Engineer: The target is a DUF3768 domain-containing protein from Caulobacteraceae: MSPSITTRYRISDLNDAFRKVGPVSGQWMLTRGVADQGAVFVALATRAVQSYDRFRPEDDPYGEHDFGSFHLAGQKLFWKIDYYDSSLSYGSENPADPNVTRRVITIMLASEY

The starting binder is a nanobody, numbered sequentially along its chain: QVQLQQSGGGLVQAGGSLRLSCAASGRILRVYRSGWFRQAPGKEREFVGGIQDGTGATTYADSVRGRFTISRDDAKATVYLQMNSLKPEDTAVYYCATMVMVIVNGDTDSDNIWGQGTQVTVSS

The two are predicted to dock like this:
């Protein structure tokens, strides 16, 4: 694809692609509460996030597919995608531009947020 | 109960500026993100722009990019929309929305709450 053509990505498409790829070191984070549940729980939570598709307008009014909640083994979890710059120090200047954005997804117990 | 109170709308001439405010009150554990939407007569509500609480990253609809700026004041729990170079096609009711985390019956829950709406009218 030619970089001289201005391609406008939908943020939801970028977020979905990132989430569906699965764990990438430094860009897929687990809180302590999730990690402490053990490897089987972590694997199941990861797959639940990768397959997540409950983006209804009332739950996702921004249409960005950047947040969700689910239950696993009787516990409520959240996941979210944050948009950082390439240094991971500041927020992205343009989350619709993957060349200037580092996405980080975090999976957490709802009680930890 | 968490509530959003909007202010700052009105009538302005094309090329002018307005600043809208959206102040949150109530039992809020944390704000995840906030944003602005608008609805013109006979049209569907459309996204204007948003801000993530943790990163401060902003996103904007193409129709307002470069003219509108979102900011927040965490001490006042308030989000602002600065609208510059206003055009007649920006005429709409503007709504703020905020995703918050609250405690419901001892559990953390998420909620998307909306302000009451503020009319902005841009005359030719």
């Amino acid at each position: 694809m030619s970089p001289s053509i201005t391609t406008r990505y939908r943020i939801s498409d970028l977020n979905d692609a990132f989430r569906k790829v699965g764990p990438v070191s430094g860009q897929w984070m687990l809180t302590r509460g999730v990690a402490d549940q053990g490897a089987v729980f972590v694997a199941l939570a990861t797959r639940a996030v990768q397959s997540y598709d409950r983006f209804r307008p009332e739950d996702d009014p921004y249409g960005e597919h950047d947040f969700g909640s689910f239950h696993l083994a009787g516990q409520k979890l959240f996941w979210k995608i944050d948009y950082y710059d390439s240094s991971l120090s500041y927020g992205s200047e343009n989350p619709a531009d993957p060349n200037v954005t580092r996405r980080v997804i975090t999976i957490m117990l709802a009680s930890e947020y | 109960q968490v509530q959003l109170q909007q202010s700052g709308g009105g009538l302005v001439q094309a090329g002018g500026s307005l600043r809208l405010s959206c102040a949150a009150s109530g039992r809020i554990l944390r704000v995840y993100r906030s944003g602005w939407f608008r609805q013109a007569p006979g049209k569907e509500r459309e996204f204007v722009g948003g801000i993530q609480d943790g990163t401060g990253a902003t996103t904007y609809a193409d129709s307002v990019r470069g003219r509108f700026t979102i900011s927040r004041d965490d001490a006042k729990a308030t989000v602002y929309l600065q609208m510059n170079s206003l055009k007649p096609e920006d005429t709409a009711v503007y709504y703020c929305a905020t995703m918050v985390m609250v405690i419901v019956n001892g559990d953390t829950d998420s909620d998307n709450i909306w302000g009451q709406g503020t009319q902005v009218t841009v005359s030719s």

Where do they meet?

Analyst: The site spans target strands carrying F67, F78, K80 and I81 to Y84, a loop presenting P61, Y62, E64 and D66, and the terminal Y113. The binder's CDR1 reaches the acidic residues and Y113, CDR2 lies against Y83, and CDR3 covers the two phenylalanines. All structures and binding effects here are model predictions, not experimental findings.

Engineer: What happens with Y32R in CDR1 and A57R in CDR2?

Analyst: Predicted binding is greatly reduced. The binder's Y32 hydrogen-bonds to target D66 and the I81 backbone and packs against D66, F67, K80 and Y113. Arginine keeps only the F67 and Y113 packing. R57 loses alanine's contact with target Y83, and nearby CDR2 hydrogen bonds disappear, so either replacement could be responsible.

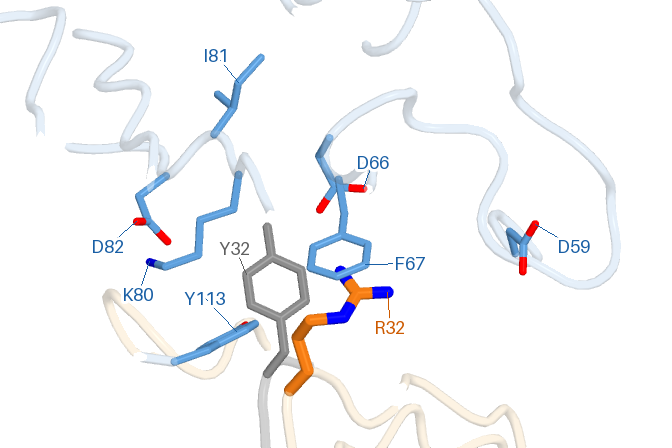
Y32R near target D66, F67, K80 and Y113, with the old side chain gray, the new one orange and target residues blue. In every panel, a dashed line is a polar contact in that particular model; some don't hold up in repeat predictions, and the text doesn't count them.

Engineer: And G35L in CDR1, with T98E and T108V in CDR3?

Analyst: This mutant has sharply reduced predicted binding and no reliable pose. Originally, the binder's G35 backbone hydrogen-bonds to target Y62, T98 grazes that ring, and T108 rests on target F78 and A110. Bulk or charge near Y62 may be disruptive, but the effects cannot be separated.

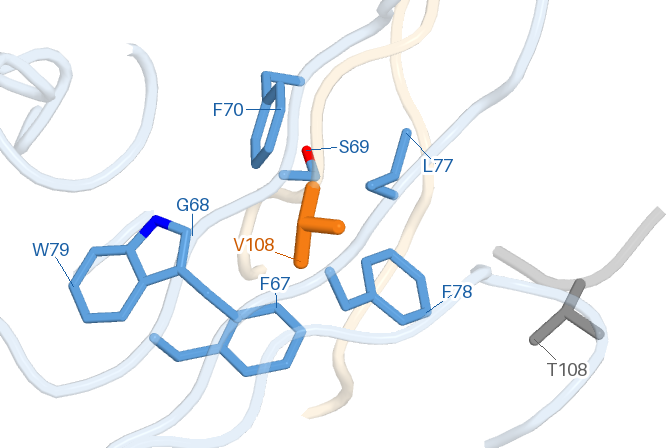
T108V, overlaid on the earlier pose, near target F67, L77 and F78.

Engineer: What about T108V alone?

Analyst: Predicted binding is improved. Valine keeps the packing on target F78 and A110, while a backbone hydrogen bond to target K76 replaces threonine's bond to the A110 backbone. Exchanging a hydroxyl for a methyl probably suits this nonpolar patch. This becomes the working design, and it suggests the previous loss involves G35L, T98E or both.

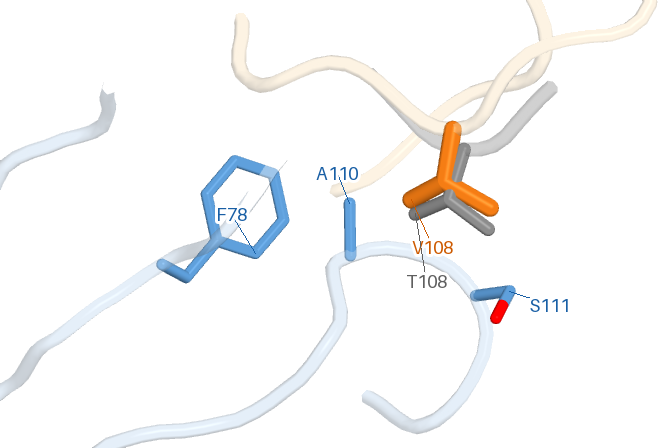
T108V beside target F78, A110 and S111.

Engineer: How does it respond to G35R, M101K and N112S?

Analyst: With greatly reduced predicted binding, and no pose that can be trusted. In CDR3, M101 normally lies against target F67, F78 and Y113, and N112 against P61. Lysine would bring charge into an aromatic patch and arginine might crowd target Y62, though neither explanation is tested alone.

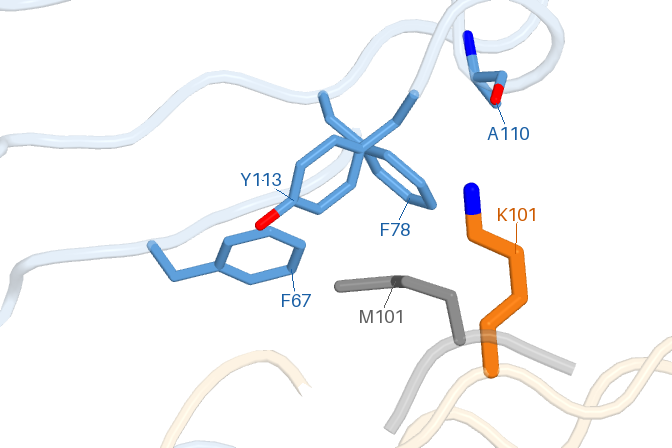
M101K, overlaid on the earlier pose, among target F67, F78 and Y113.

Engineer: Suppose we pair T55S in CDR2 with N112H.

Analyst: Predicted binding is reduced. Serine gives up threonine's packing on target D82 and Y83 but hydrogen-bonds to the Y83 backbone. Histidine adds bonds to the target backbone at E58 and D59, yet the binder's framework W114 loses P61. The larger residue at 112 may displace its neighbor.

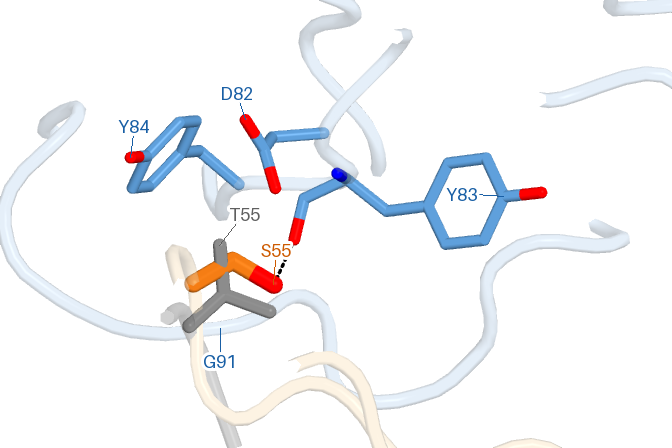
T55S beside target D82, Y83, Y84 and G91.

Engineer: What do Y32T, A57G and V108L do together?

Analyst: They leave predicted binding much reduced, without a dependable pose. Threonine is far smaller than the tyrosine spanning target D66, F67, K80 and Y113, glycine removes the methyl against Y83, and leucine reshapes the contact with F78. Any of these could matter.

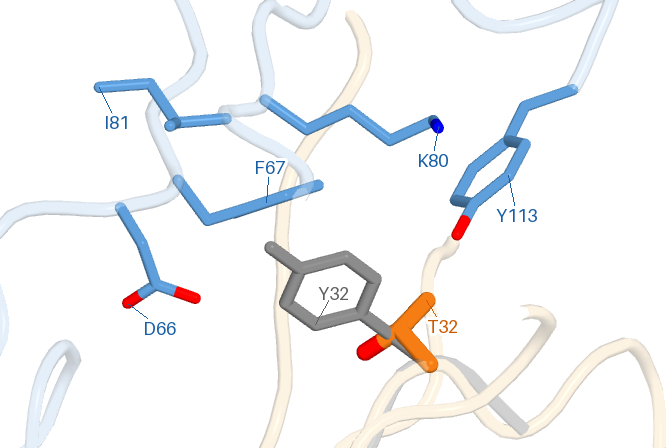
Y32T, overlaid on the earlier pose, near target D66, F67, K80 and Y113.

Engineer: And N112F by itself?

Analyst: Predicted binding is reduced. Phenylalanine keeps asparagine's contact with target P61 and adds Y62, but the binder's W114 again loses P61, and its Y32 loses packing on D66 and Y113. As with histidine, a ring here seems to cost contacts elsewhere.

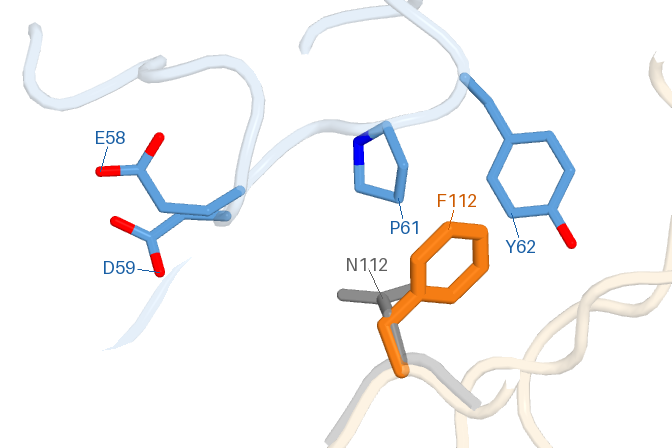
N112F beside target E58, D59, P61 and Y62.

Engineer: What does S34L in CDR1 do?

Analyst: Predicted binding is severely reduced, and no convincing pose emerges. Serine only brushes target Y62, so lost contacts do not explain it. Leucine may disturb the binder's own structure between R33 and G35, which both engage that tyrosine.

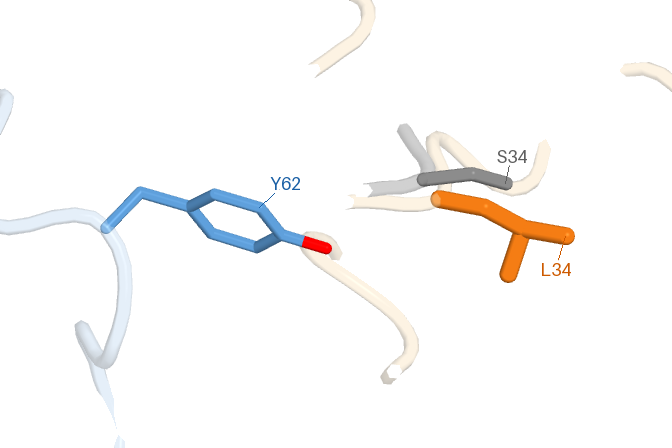
S34L, overlaid on the earlier pose, near target Y62.

Engineer: How about Y32R and G35W, with S110R in CDR3?

Analyst: Predicted binding is essentially unchanged, so the working design stays. This time R32 forms a salt bridge with target D66, though it loses F67. W35 trades glycine's hydrogen bond for packing on target P61 and Y62, and R110 adds target D59 to its F67 contact. The binder's R33 and T59 lose contacts, perhaps offsetting the gains. Evidently position 35 can hold a large residue in some combinations.

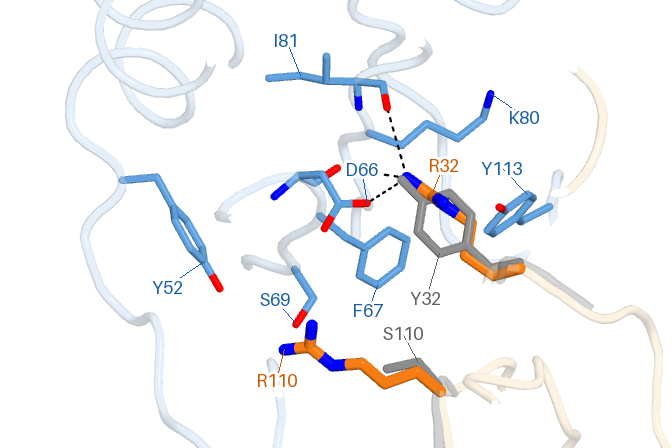
Y32R and S110R near target D66, F67, K80 and Y113.

Engineer: What follows from R33I in CDR1 and Q52V in CDR2?

Analyst: Predicted binding is strongly reduced, and the binder adopts another pose. R33 normally forms salt bridges with target E64 and D66, while Q52 hydrogen-bonds to the I81 and Y83 backbone. The nonpolar side chains can do neither, and I33 ends up against target V40, F41 and L44. Those polar contacts probably help set the original orientation.

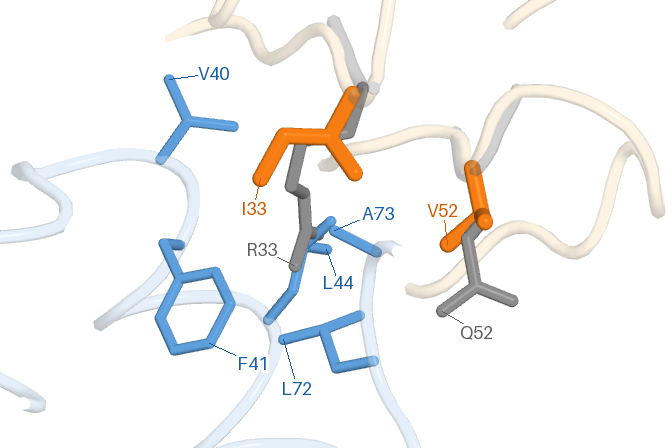
R33I and Q52V near target V40, F41, L44 and L72, with the old binder overlaid on the new pose.

Engineer: And the combination of S34A, G35N and V108P?

Analyst: That mutant's predicted binding is greatly reduced, with its placement uncertain. Two replacements alter the binder segment beside target Y62. Proline lacks a backbone NH and could upset the hydrogen bond from position 108 to target K76, but the cause is unresolved.

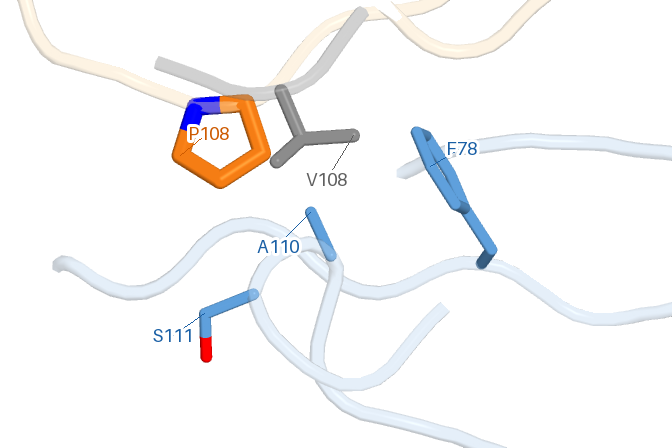
V108P near target F78, A110 and S111.

Engineer: What about Y32L with N112D?

Analyst: Predicted binding is markedly reduced. Leucine loses tyrosine's hydrogen bonds and touches only target F67. D112 still meets P61 but brings negative charge near target E58 and D59, which could be unfavorable. The binder's R30 also ends up near the like-charged target K80, and its M101 loses F67.

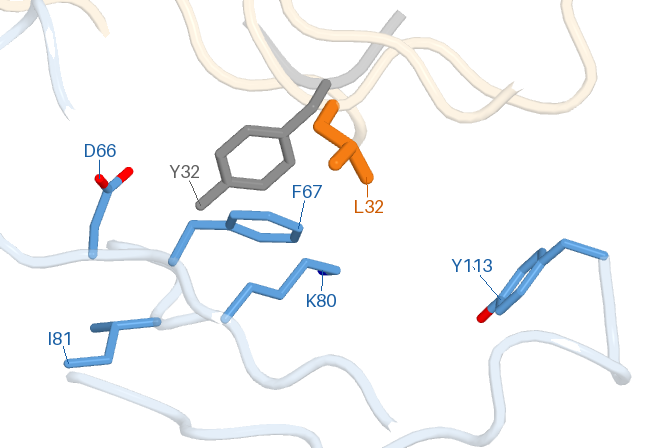
Y32L near target D66, F67, K80 and Y113.

Engineer: How do R30P in CDR1 and T59N in CDR2 fare?

Analyst: Predicted binding is reduced. Arginine packs on target Y113 and hydrogen-bonds to its backbone, whereas proline hardly reaches it. Asparagine retains the packing on target I11 and P95 but loses threonine's bond to E64. Both losses may contribute.

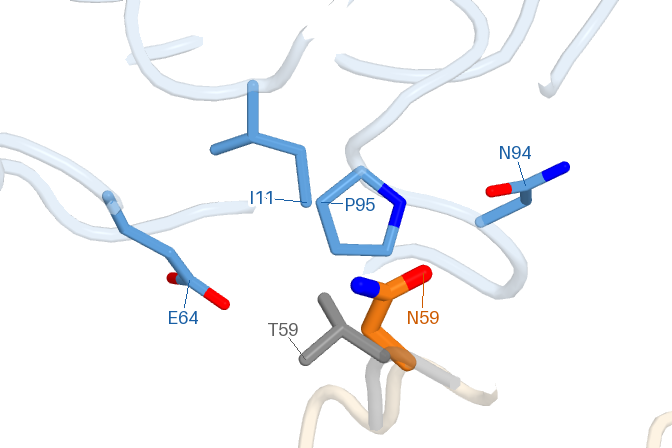
T59N among target I11, E64, N94 and P95.

Engineer: Now take Y32L with M99L and M101L in CDR3.

Analyst: Predicted binding is improved, and all three join the working design. L32 again touches only target F67, and L99 keeps methionine's contact with that ring. L101 loses F67 but holds F78 and Y113, and the binder's V108 now reaches Y113 too. Leucines, less flexible than methionines, may fit this aromatic surface well as a group. No single one earns the credit, but tyrosine's hydrogen bonds are dispensable here, which casts suspicion on N112D in the earlier pair.

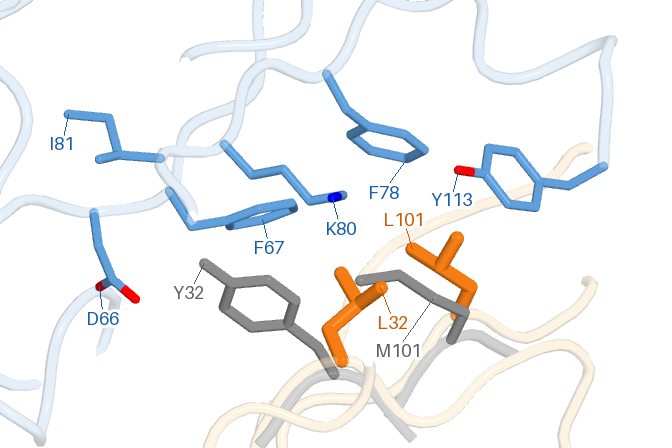
Y32L and M101L near target F67, F78, K80 and Y113.

Engineer: What happens with G54K and T55S, both in CDR2?

Analyst: This mutant shows improved predicted binding and becomes the working design. Glycine has no stable target contact, while lysine packs against target D82, where its positive charge plausibly helps. Serine again trades packing on D82 and Y83 for a bond to the Y83 backbone, keeping Y84 and G91. Since T55S also appears in a mutant that fares worse, its own contribution is unclear.

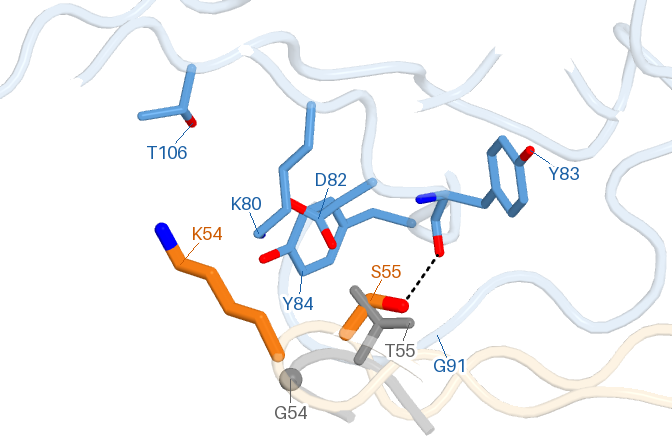
G54K and T55S beside target D82, Y83, Y84 and G91.

Engineer: And A97Y in CDR3?

Analyst: Predicted binding is reduced. The new ring packs on target P61 and Y62, but alanine's backbone hydrogen bond to Y62 is gone. A small residue probably lets the target tyrosine approach the binder's main chain.

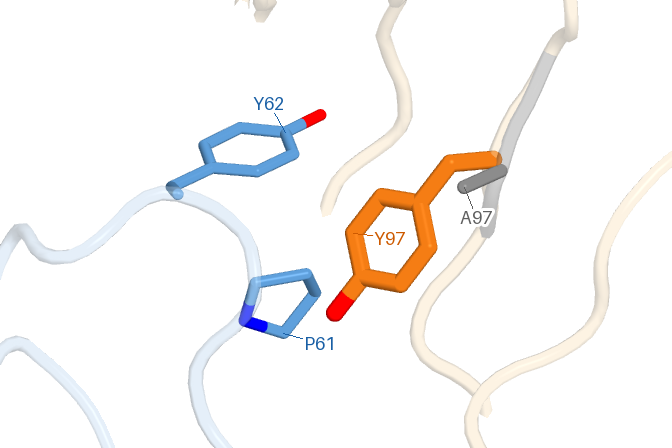
A97Y beside target P61 and Y62.

Engineer: What about D109E, S110A and D111E along CDR3?

Analyst: Predicted binding stays about the same, and they are not carried forward. E109 preserves the salt bridge to target K76, alanine packs on target F67 and F78 as serine does, and position 111 has no lasting contact either way.

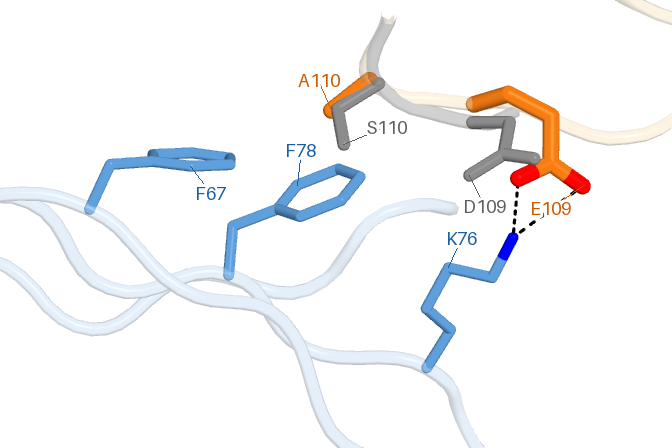
D109E and S110A near target F67, K76 and F78.

Engineer: What does R30N do alone?

Analyst: It leaves predicted binding greatly reduced and changes the pose. Arginine's packing and hydrogen bond with target Y113 give way to asparagine contacts with D82 and Y84. Together with the proline result, this suggests the long arginine helps anchor CDR1 at the target's terminus.

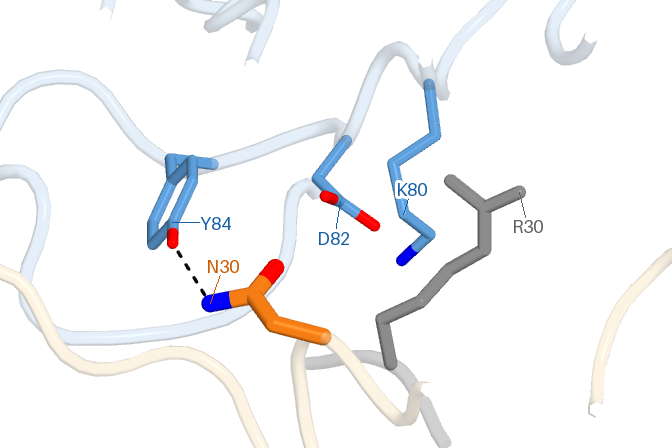
R30N near target K80, D82 and Y84, with the old binder overlaid on the new pose.

Engineer: And L99V?

Analyst: Predicted binding is reduced. Leucine reaches target F67, whereas the shorter valine meets P61 and Y62 instead, and the binder's W114 loses P61. Reach seems to matter, since methionine also contacts F67.

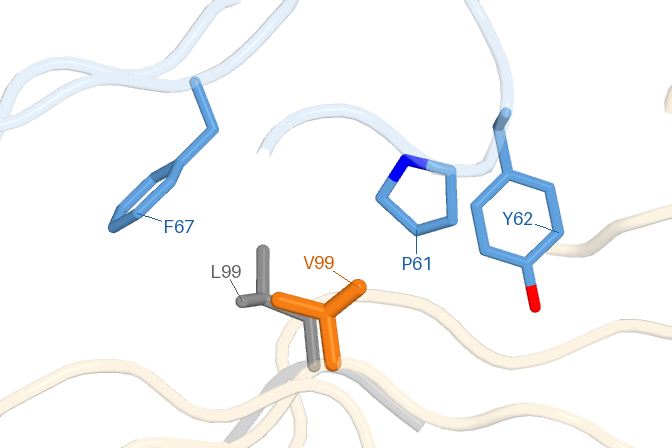
L99V among target P61, Y62 and F67.

Engineer: Which design comes out best overall?

Analyst: The one carrying Y32L, G54K, T55S, M99L, M101L and V108 in place of threonine. Its predicted binding is greatly improved over the start, and its modelled interface is confident. Its sequence is: QVQLQQSGGGLVQAGGSLRLSCAASGRILRVLRSGWFRQAPGKEREFVGGIQDKSGATTYADSVRGRFTISRDDAKATVYLQMNSLKPEDTAVYYCATLVLVIVNGDVDSDNIWGQGTQVTVSS

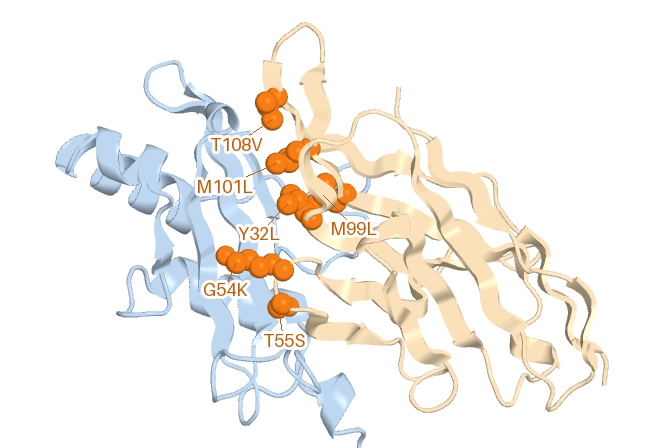
The final complex, with the target pale blue, the binder pale orange and side chains that differ from the start as orange spheres.

Engineer: So what does this target want from a binder?

Analyst: The predictions favor nonpolar side chains over target F67, F78 and Y113: leucines at binder positions 32, 99 and 101, as a set, and valine at 108. Around them, they favor binder R30 against target Y113, R33 against E64 and D66, Q52 along the I81 and Y83 backbone, and the K54 and S55 pair beside D82 and Y83. Either acidic residue at binder position 109 pairs with target K76.

Near target P61 and Y62, they favor keeping the binder's small S34 and A97, its N112, and framework F37, F47 and W114. G35 is the safer choice, although tryptophan is tolerated in one combination. They argue against shortening 30 or 99, removing the polar groups at 33 and 52 together, and adding bulk at 34, 97 or 112, even where a larger residue makes new contacts.